Minibinder design against ribosomal protein uL18

The target was the large ribosomal subunit protein uL18.

Target sequence: MRRSSENKNSRRQIRHARVRARVSGTKEKPRLSVFRSLRNITVQLIDDTASKTLCQSGGKEVGKEKVENYSGKCAVAYLAGKKLAEKAKALGVTKAVFDRGGYQYHGRVAALAAGARDGGLEF

Starting binder: QSMEDRFMDIADDIFEENGSLNVTFQELVDYVERQLGRPLSPYERNIVKTIFEVYREEELELLNQ

In silico complex, binder last:
């Protein structure tokens, strides 16, 4: 028979991690939330205290601009991150809390983060 | 222990005892304030609101399995 306390602890840990990621976003330092699928990537800056997306960007709204050191999906991710940072700057936002959404920090997610940083977001 | 961690530990007990869909936000706030012995600040209230929302989302996901 499985121990009830072991299942309870695992569920607590998962929901605690969800809470920590979500409560760190504010208007002044919003949560940078990444969603990645096989073909696309999107990113949002979220003010969790107001339950409001401040701005967003994605692969669909960036061009085919050549990006040094990146190609394919990673180039798209980099540009999406940089575009997000441009939108954030227009709103007066310079700092964010990174929420990788359970994805590992490499590939497209890393490229997106690099683009956002190159565009002026600190995180 | 951070206040977020403290609030989550407190919320764990009431949500697990009653089921997440049976706990209202005000009931959670009242319970947390009772455990702390003081009212919540506006900042702390937002943290508790987030806990409430996440815990309800988790329960809805489990019911849909």
């Amino acid at each position: 028979m499985r121990r009830s306390s072991e299942n309870k602890n695992s569920r607590r840990q998962i929901r605690h991690a969800r809470v920590r990621a979500r409560v760190s976003g504010t208007k002044e330092k919003p949560r940078l939330s990444v969603f990645r699928s096989l073909r696309n990537i999107t990113v949002q800056l979220i003010d969790d205290t107001a339950s409001k997306t401040l701005c967003q960007s994605g692969g669909k709204e960036v061009g085919k601009e050549k990006v040094e050191n990146y190609s394919g999906k990673c180039a798209v991710a980099y540009l999406a991150g940089k575009k997000l940072a441009e939108k954030a700057k227009a709103l007066g936002v310079t700092k964010a809390v990174f929420d990788r959404g359970g994805y590992q920090y490499h590939g497209r997610v890393a490229a997106l983060a690099a683009g956002a940083r190159d565009g002026g977001l600190e995180f | 222990q951070s206040m977020e961690d403290r609030f989550m530990d407190i919320a764990d007990d009431i949500f697990e005892e009653n089921g997440s869909l049976n706990v209202t936000f005000q009931e959670l706030v009242d319970y947390v304030e009772r455990q702390l012995g003081r009212p919540l600040s506006p900042y702390e209230r937002n943290i508790v609101k987030t806990i409430f929302e996440v815990y309800r989302e988790e329960e809805l996901e489990l019911l849909n399995q």

All structures and binding effects described here were computed, and none was measured.

The first mutant, D5E, ranked about level with the starting binder, which remained the running best. The substitution lengthened an acidic side chain in the first helix, but neither version could be placed reliably on the target.

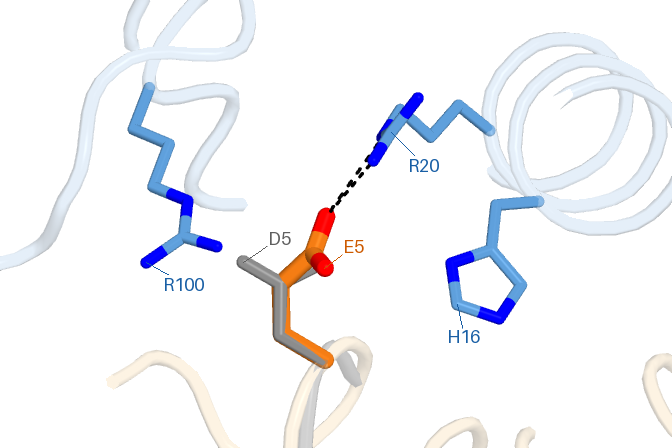
D5E near target H16, R20 and R100, with the old side chain gray, the new one orange and target residues blue. These views use one predicted model apiece and draw its polar contacts as dashes; the text follows the consensus of the predictions, so the two can differ.

N46S was predicted to boost binding greatly and became the running best. The binder now settled into a defined pose, with S46, in its third helix, hydrogen bonding to R31 on a target strand. Serine may have fitted close against the strand where the larger asparagine could not.

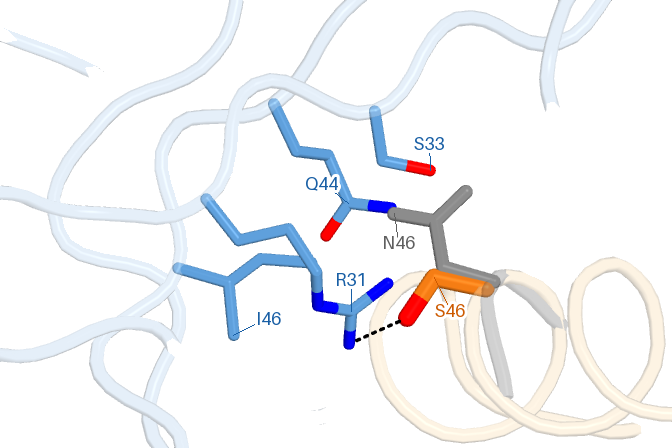
N46S with target R31, S33, Q44 and I46.

D12H left predicted binding essentially unchanged and was not kept. In the first helix, the aspartate had formed salt bridges to target R12 and R15 and a hydrogen bond to target H16. Histidine merely rested against the target's R12, while binder T50 picked up contact with target V19. Attractive as those charge pairs looked, they seemed dispensable here.

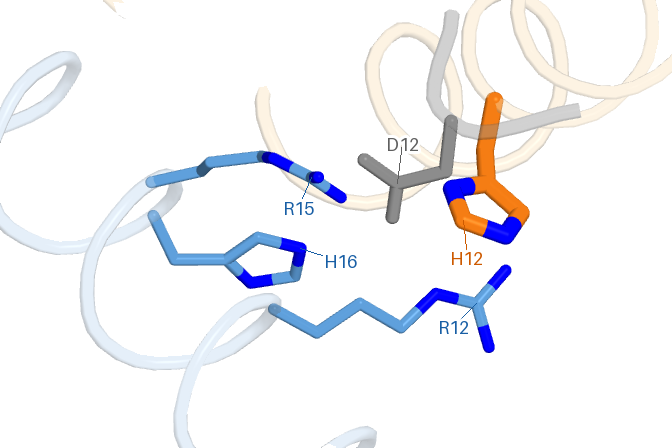
D12H with target R12, R15 and H16.

M8L+E16D+S46E+K49R came out far behind in the prediction, with no dependable pose. In the running best, the binder's M8 lay against target H16, V19 and R20, and its E16 paired with target K8, R12 and R15. Binder S46 bonded to target R31, and binder K49 met target V34 and F35. Replacing the helpful serine was a plausible cause, but any of the substitutions could have contributed.

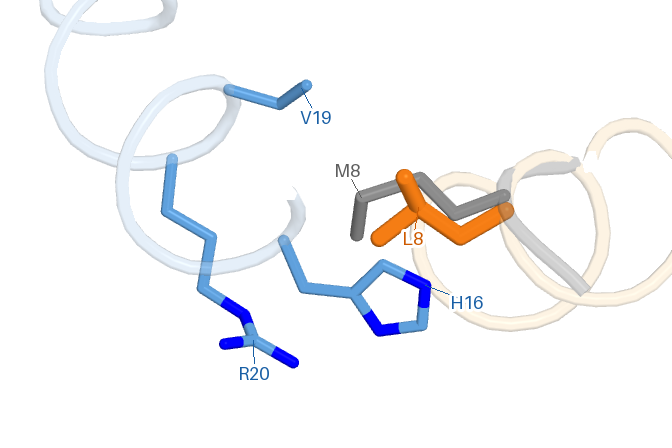
M8L laid onto the earlier pose, with target H16, V19 and R20.

Y43H was a much poorer predicted binder. The tyrosine, early in the third helix, had nestled against target I46 and S51, whereas histidine found no lasting partner. The pose shifted, and binder F25, P42 and S46 lost their holds on target F35, Q44 and R31, respectively. A larger, more hydrophobic ring was probably needed to seat this end of the helix.

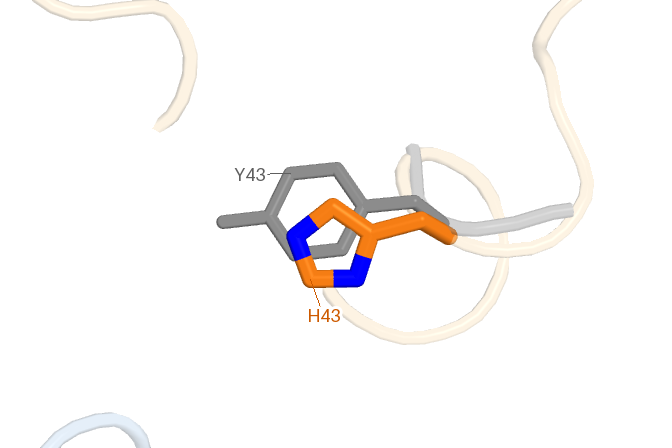
Y43H, with the old binder laid onto the new pose and no target residue near enough to draw.

E4L+D5E+M8L+E57W ranked higher and took over as the running best. L8 kept the methionine's contacts with target H16 and V19, a reasonable setting for leucine, while L4 only grazed the target. Binder positions 5 and 57 gave up salt bridges to target R20 and R22, though binder E53 now paired with R22. The tryptophan had no persistent contact. These changes did not clearly explain the gain, and no single substitution could be credited.

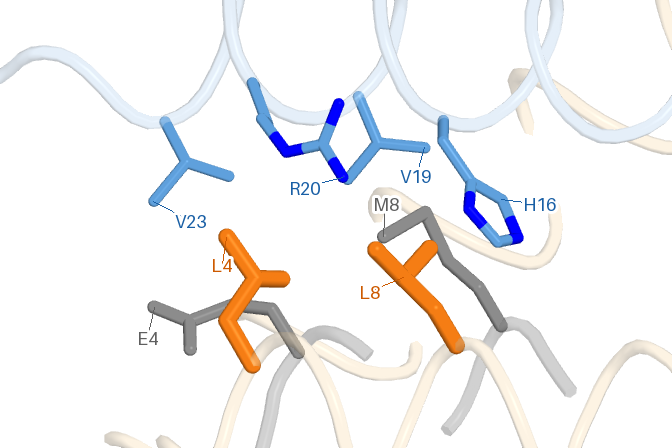
M8L and E4L with target H16, V19, R20 and V23.

E27Q+S41L made no appreciable difference to the prediction and was set aside. Position 27, in the second helix, and position 41, in the following loop, made no steady contact with the target before or after. A few hydrogen bonds rearranged elsewhere.

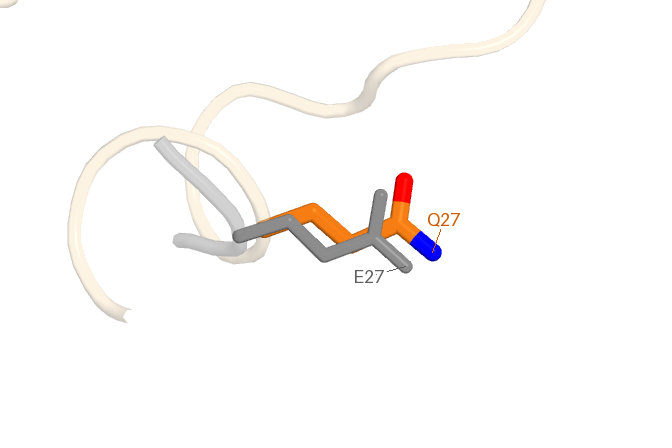
E27Q, with no target residue near enough to draw.

P42G+S46E was predicted to diminish binding. E46 looked well matched, forming a salt bridge to target R31, hydrogen bonding to target S33 and touching target I46. However, the backbone hydrogen bond from binder position 42 to target Q44 vanished, as did binder F25's contact with target F35. Flexible glycine may have loosened the start of the third helix, or the longer glutamate may have displaced it.

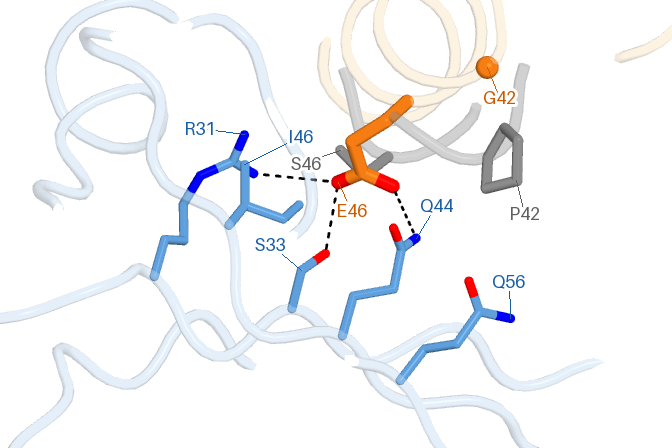
S46E and P42G with target R31, S33, Q44, I46 and Q56.

D12Q+Y55A ranked far lower. Glutamine replaced the aspartate's salt bridges with a hydrogen bond to target R15, and alanine, in the third helix, hardly reached that same arginine, against which the tyrosine had lain. Since D12H had been tolerated, losing the aromatic ring was the likelier cause, although both substitutions weakened contact with R15 and may have compounded each other.

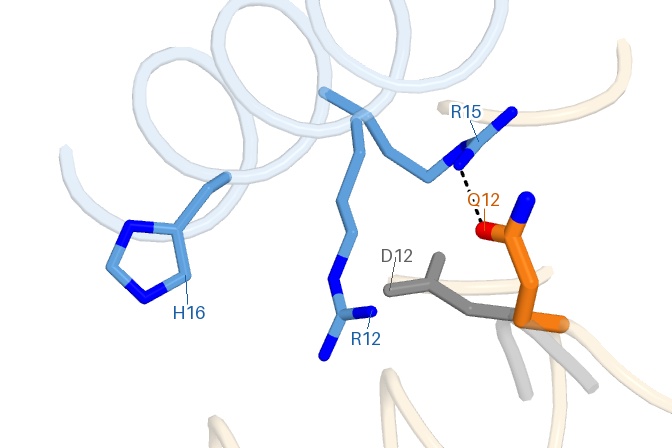
D12Q with target R12, R15 and H16.

K49M came out about even in the prediction, so the running best stood. In the third helix, the lysine had touched target F35 and Y103 and bonded to the backbone of target V34, but its positive charge sat near target R22. Methionine kept only the F35 contact. Relief from repulsion may have offset the lost interactions.

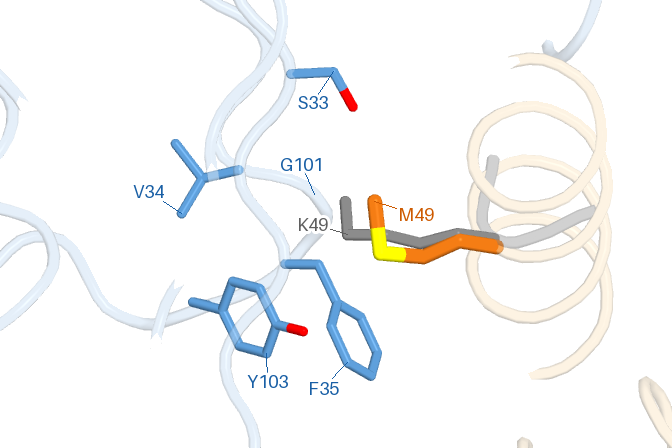
K49M with target S33, V34, F35, G101 and Y103.

E5Q+E16D+I51V+E58V was predicted to destabilize the complex severely, leaving no reliable pose. Binder E5 had only brushed target R20, but binder E16 had paired with target K8, R12 and R15. In the third helix, I51 had covered target V19, and E58 had formed a salt bridge to target R15. Removing charges and shortening side chains together probably cost too much along this basic target helix. E16D had now appeared in both mutants that lost an established pose, though never alone.

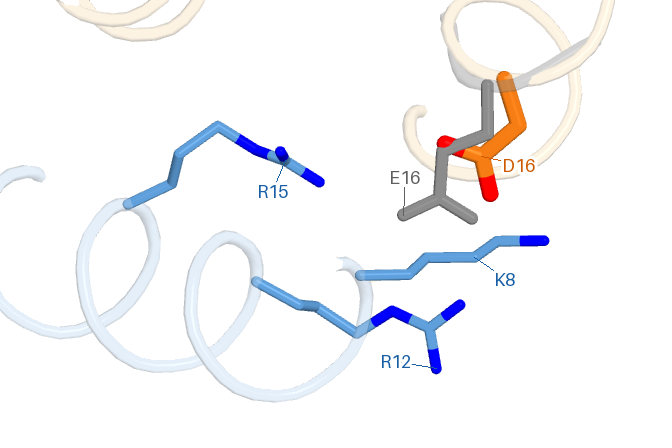
E16D laid onto the earlier pose, with target K8, R12 and R15.

With Y55F, the ranking barely moved, and the tyrosine was retained. Phenylalanine lay against target R15 just as tyrosine had. This suggested that the hydroxyl mattered little and that the useful part was the flat ring, a common partner for arginine.

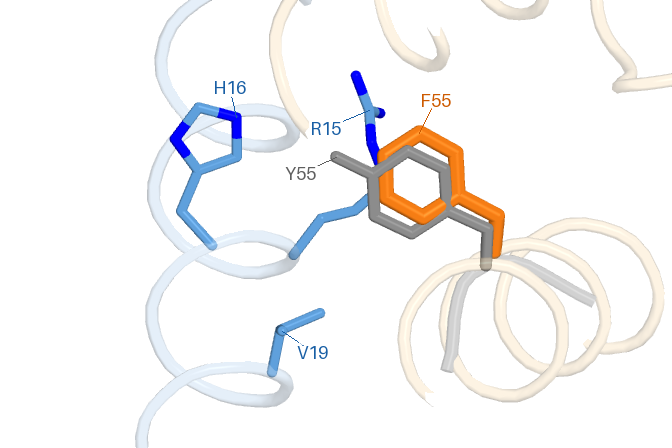
Y55F with target R15, H16 and V19.

F25H+V54M came out behind in the prediction. H25, in the second helix, still touched target F35, though with a more polar ring. M54, in the third, kept the valine's contacts with target R18 and V19 but lost the one with R15. Either a weaker hydrophobic pairing or a poorer fit of the long methionine could have been responsible.

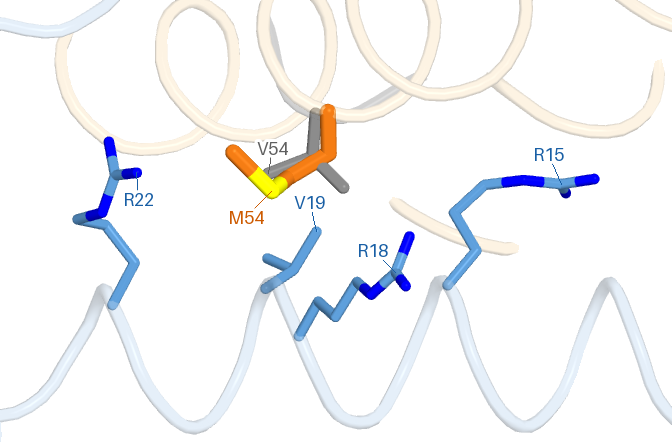
V54M with target R15, R18, V19 and R22.

S41L+K49M was a better predicted binder and became the running best. M49 again stayed against target F35 while removing the positive charge near target R22, and L41 remained clear of the target. Binder S46 gained a hydrogen bond to target S33, and binder T50 one to target D99. Neither substitution had helped in its earlier mutant, so the benefit may have depended on the pair, for reasons the contacts left unclear.

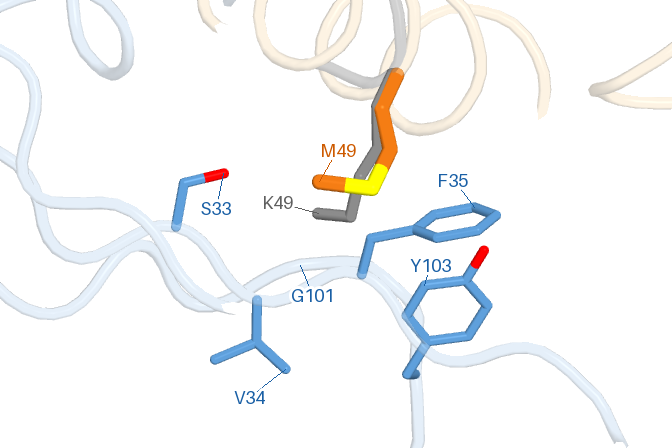
K49M with target S33, V34, F35, G101 and Y103.

E17K had no real effect on predicted binding and was not adopted. Neither side chain at this first-helix position engaged the target, which probably explained why a charge reversal was tolerated so near the interface.

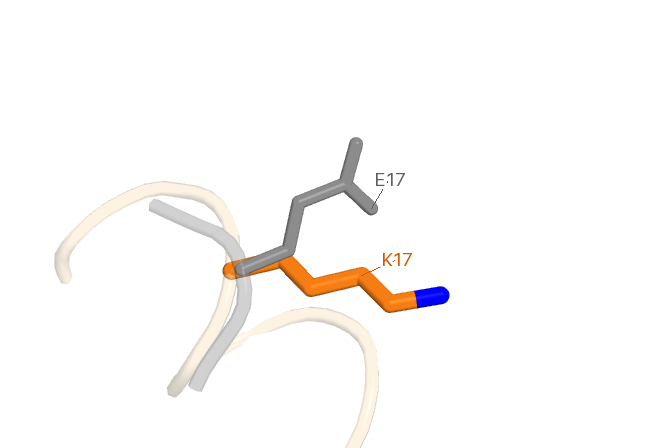
E17K, with no target residue near enough to draw.

I47S+V54I ranked alongside the running best without replacing it. In the third helix, serine only skimmed target V23, which the isoleucine had covered. I54 held on to target R18 and V19 and exchanged R15 for R22. Both positions seemed to have some latitude, although a gain at one could have hidden a loss at the other.

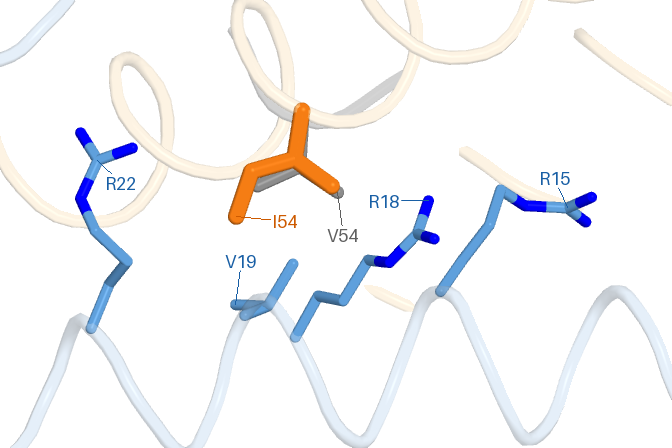
V54I with target R15, R18, V19 and R22.

Y43F was a similar predicted binder, and the tyrosine stayed. Phenylalanine preserved the contacts with target I46, S51 and K52 and the backbone hydrogen bond to target Q44. Together with Y43H, this pointed to a need for a six-membered hydrophobic ring, with the hydroxyl optional.

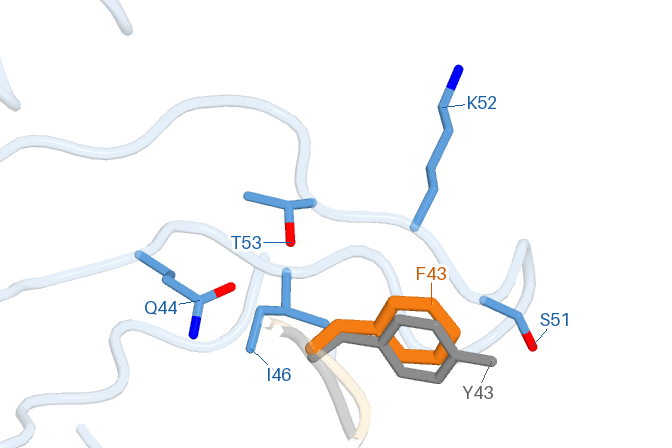
Y43F with target Q44, I46, S51, K52 and T53.

T50W was predicted to diminish binding sharply, and the binder no longer had a credible pose. The threonine, midway along the third helix, had fitted against target R22 and V23 while hydrogen bonding to target D99. Tryptophan was most likely too bulky for this enclosed spot, and it also removed the hydroxyl.

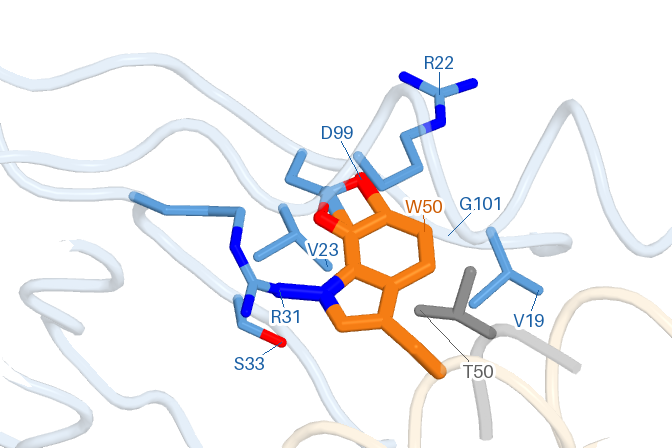
T50W with target V19, R22, V23, R31, S33, D99 and G101.

L8V+M49A fell far behind in the prediction. V8 still reached target H16 and V19, but A49 lost the methionine's contact with target F35. Binder E16 also lost its salt bridge to target R12, and binder S46 its bond to target S33. Uncovering F35 was the most direct explanation, though the shorter valine may have shifted the first helix too.

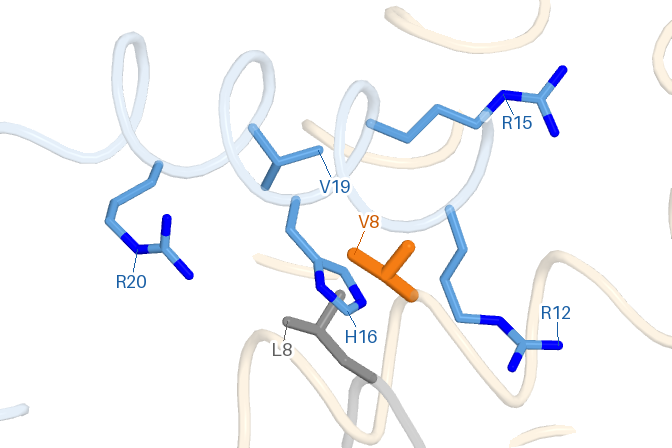
L8V with target R12, R15, H16, V19 and R20.

The best design overall was the S41L+K49M mutant, which carried E4L+D5E+M8L+S41L+N46S+K49M+E57W relative to the start. It ranked far higher than the starting binder and had a well-defined predicted interface.

Final binder: QSMLERFLDIADDIFEENGSLNVTFQELVDYVERQLGRPLLPYERSIVMTIFEVYRWEELELLNQ

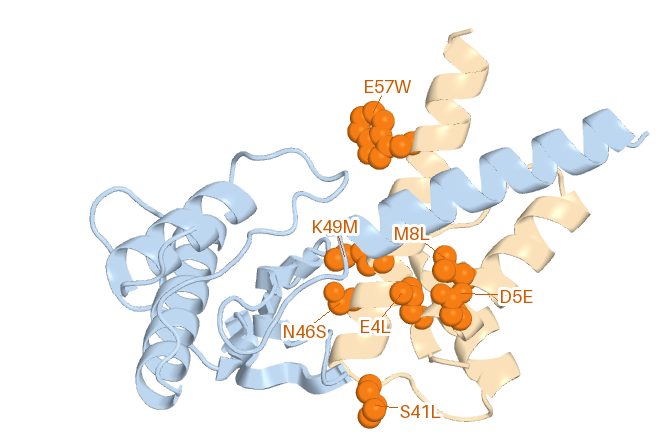
The final complex, with the target pale blue, the binder pale orange and side chains that differ from the start as orange spheres.

Against this target, the predictions favor a binder whose third helix carries most of the interface. The clearest preferences are a small serine at position 46 facing target R31 and S33, a compact threonine at 50 beside target R22, V23 and D99, and tyrosine or phenylalanine at 43 against target I46 and S51. With less certainty, they favor F25 and a long side chain such as M49 on target F35, and an aromatic ring at 55 on target R15. Hydrophobic binder residues L8, I51 and V54 cover target V19, while acidic E5, D12, E16, E53, E58 and E61 complement the target's arginines, though not every salt bridge appears necessary.

The predictions argue most directly against asparagine at 46, histidine at 43 and tryptophan at 50. Glycine at 42, glutamate at 46, aspartate at 16 and alanine at 49 or 55 also warrant caution, although each ranked lower only in combination with other substitutions.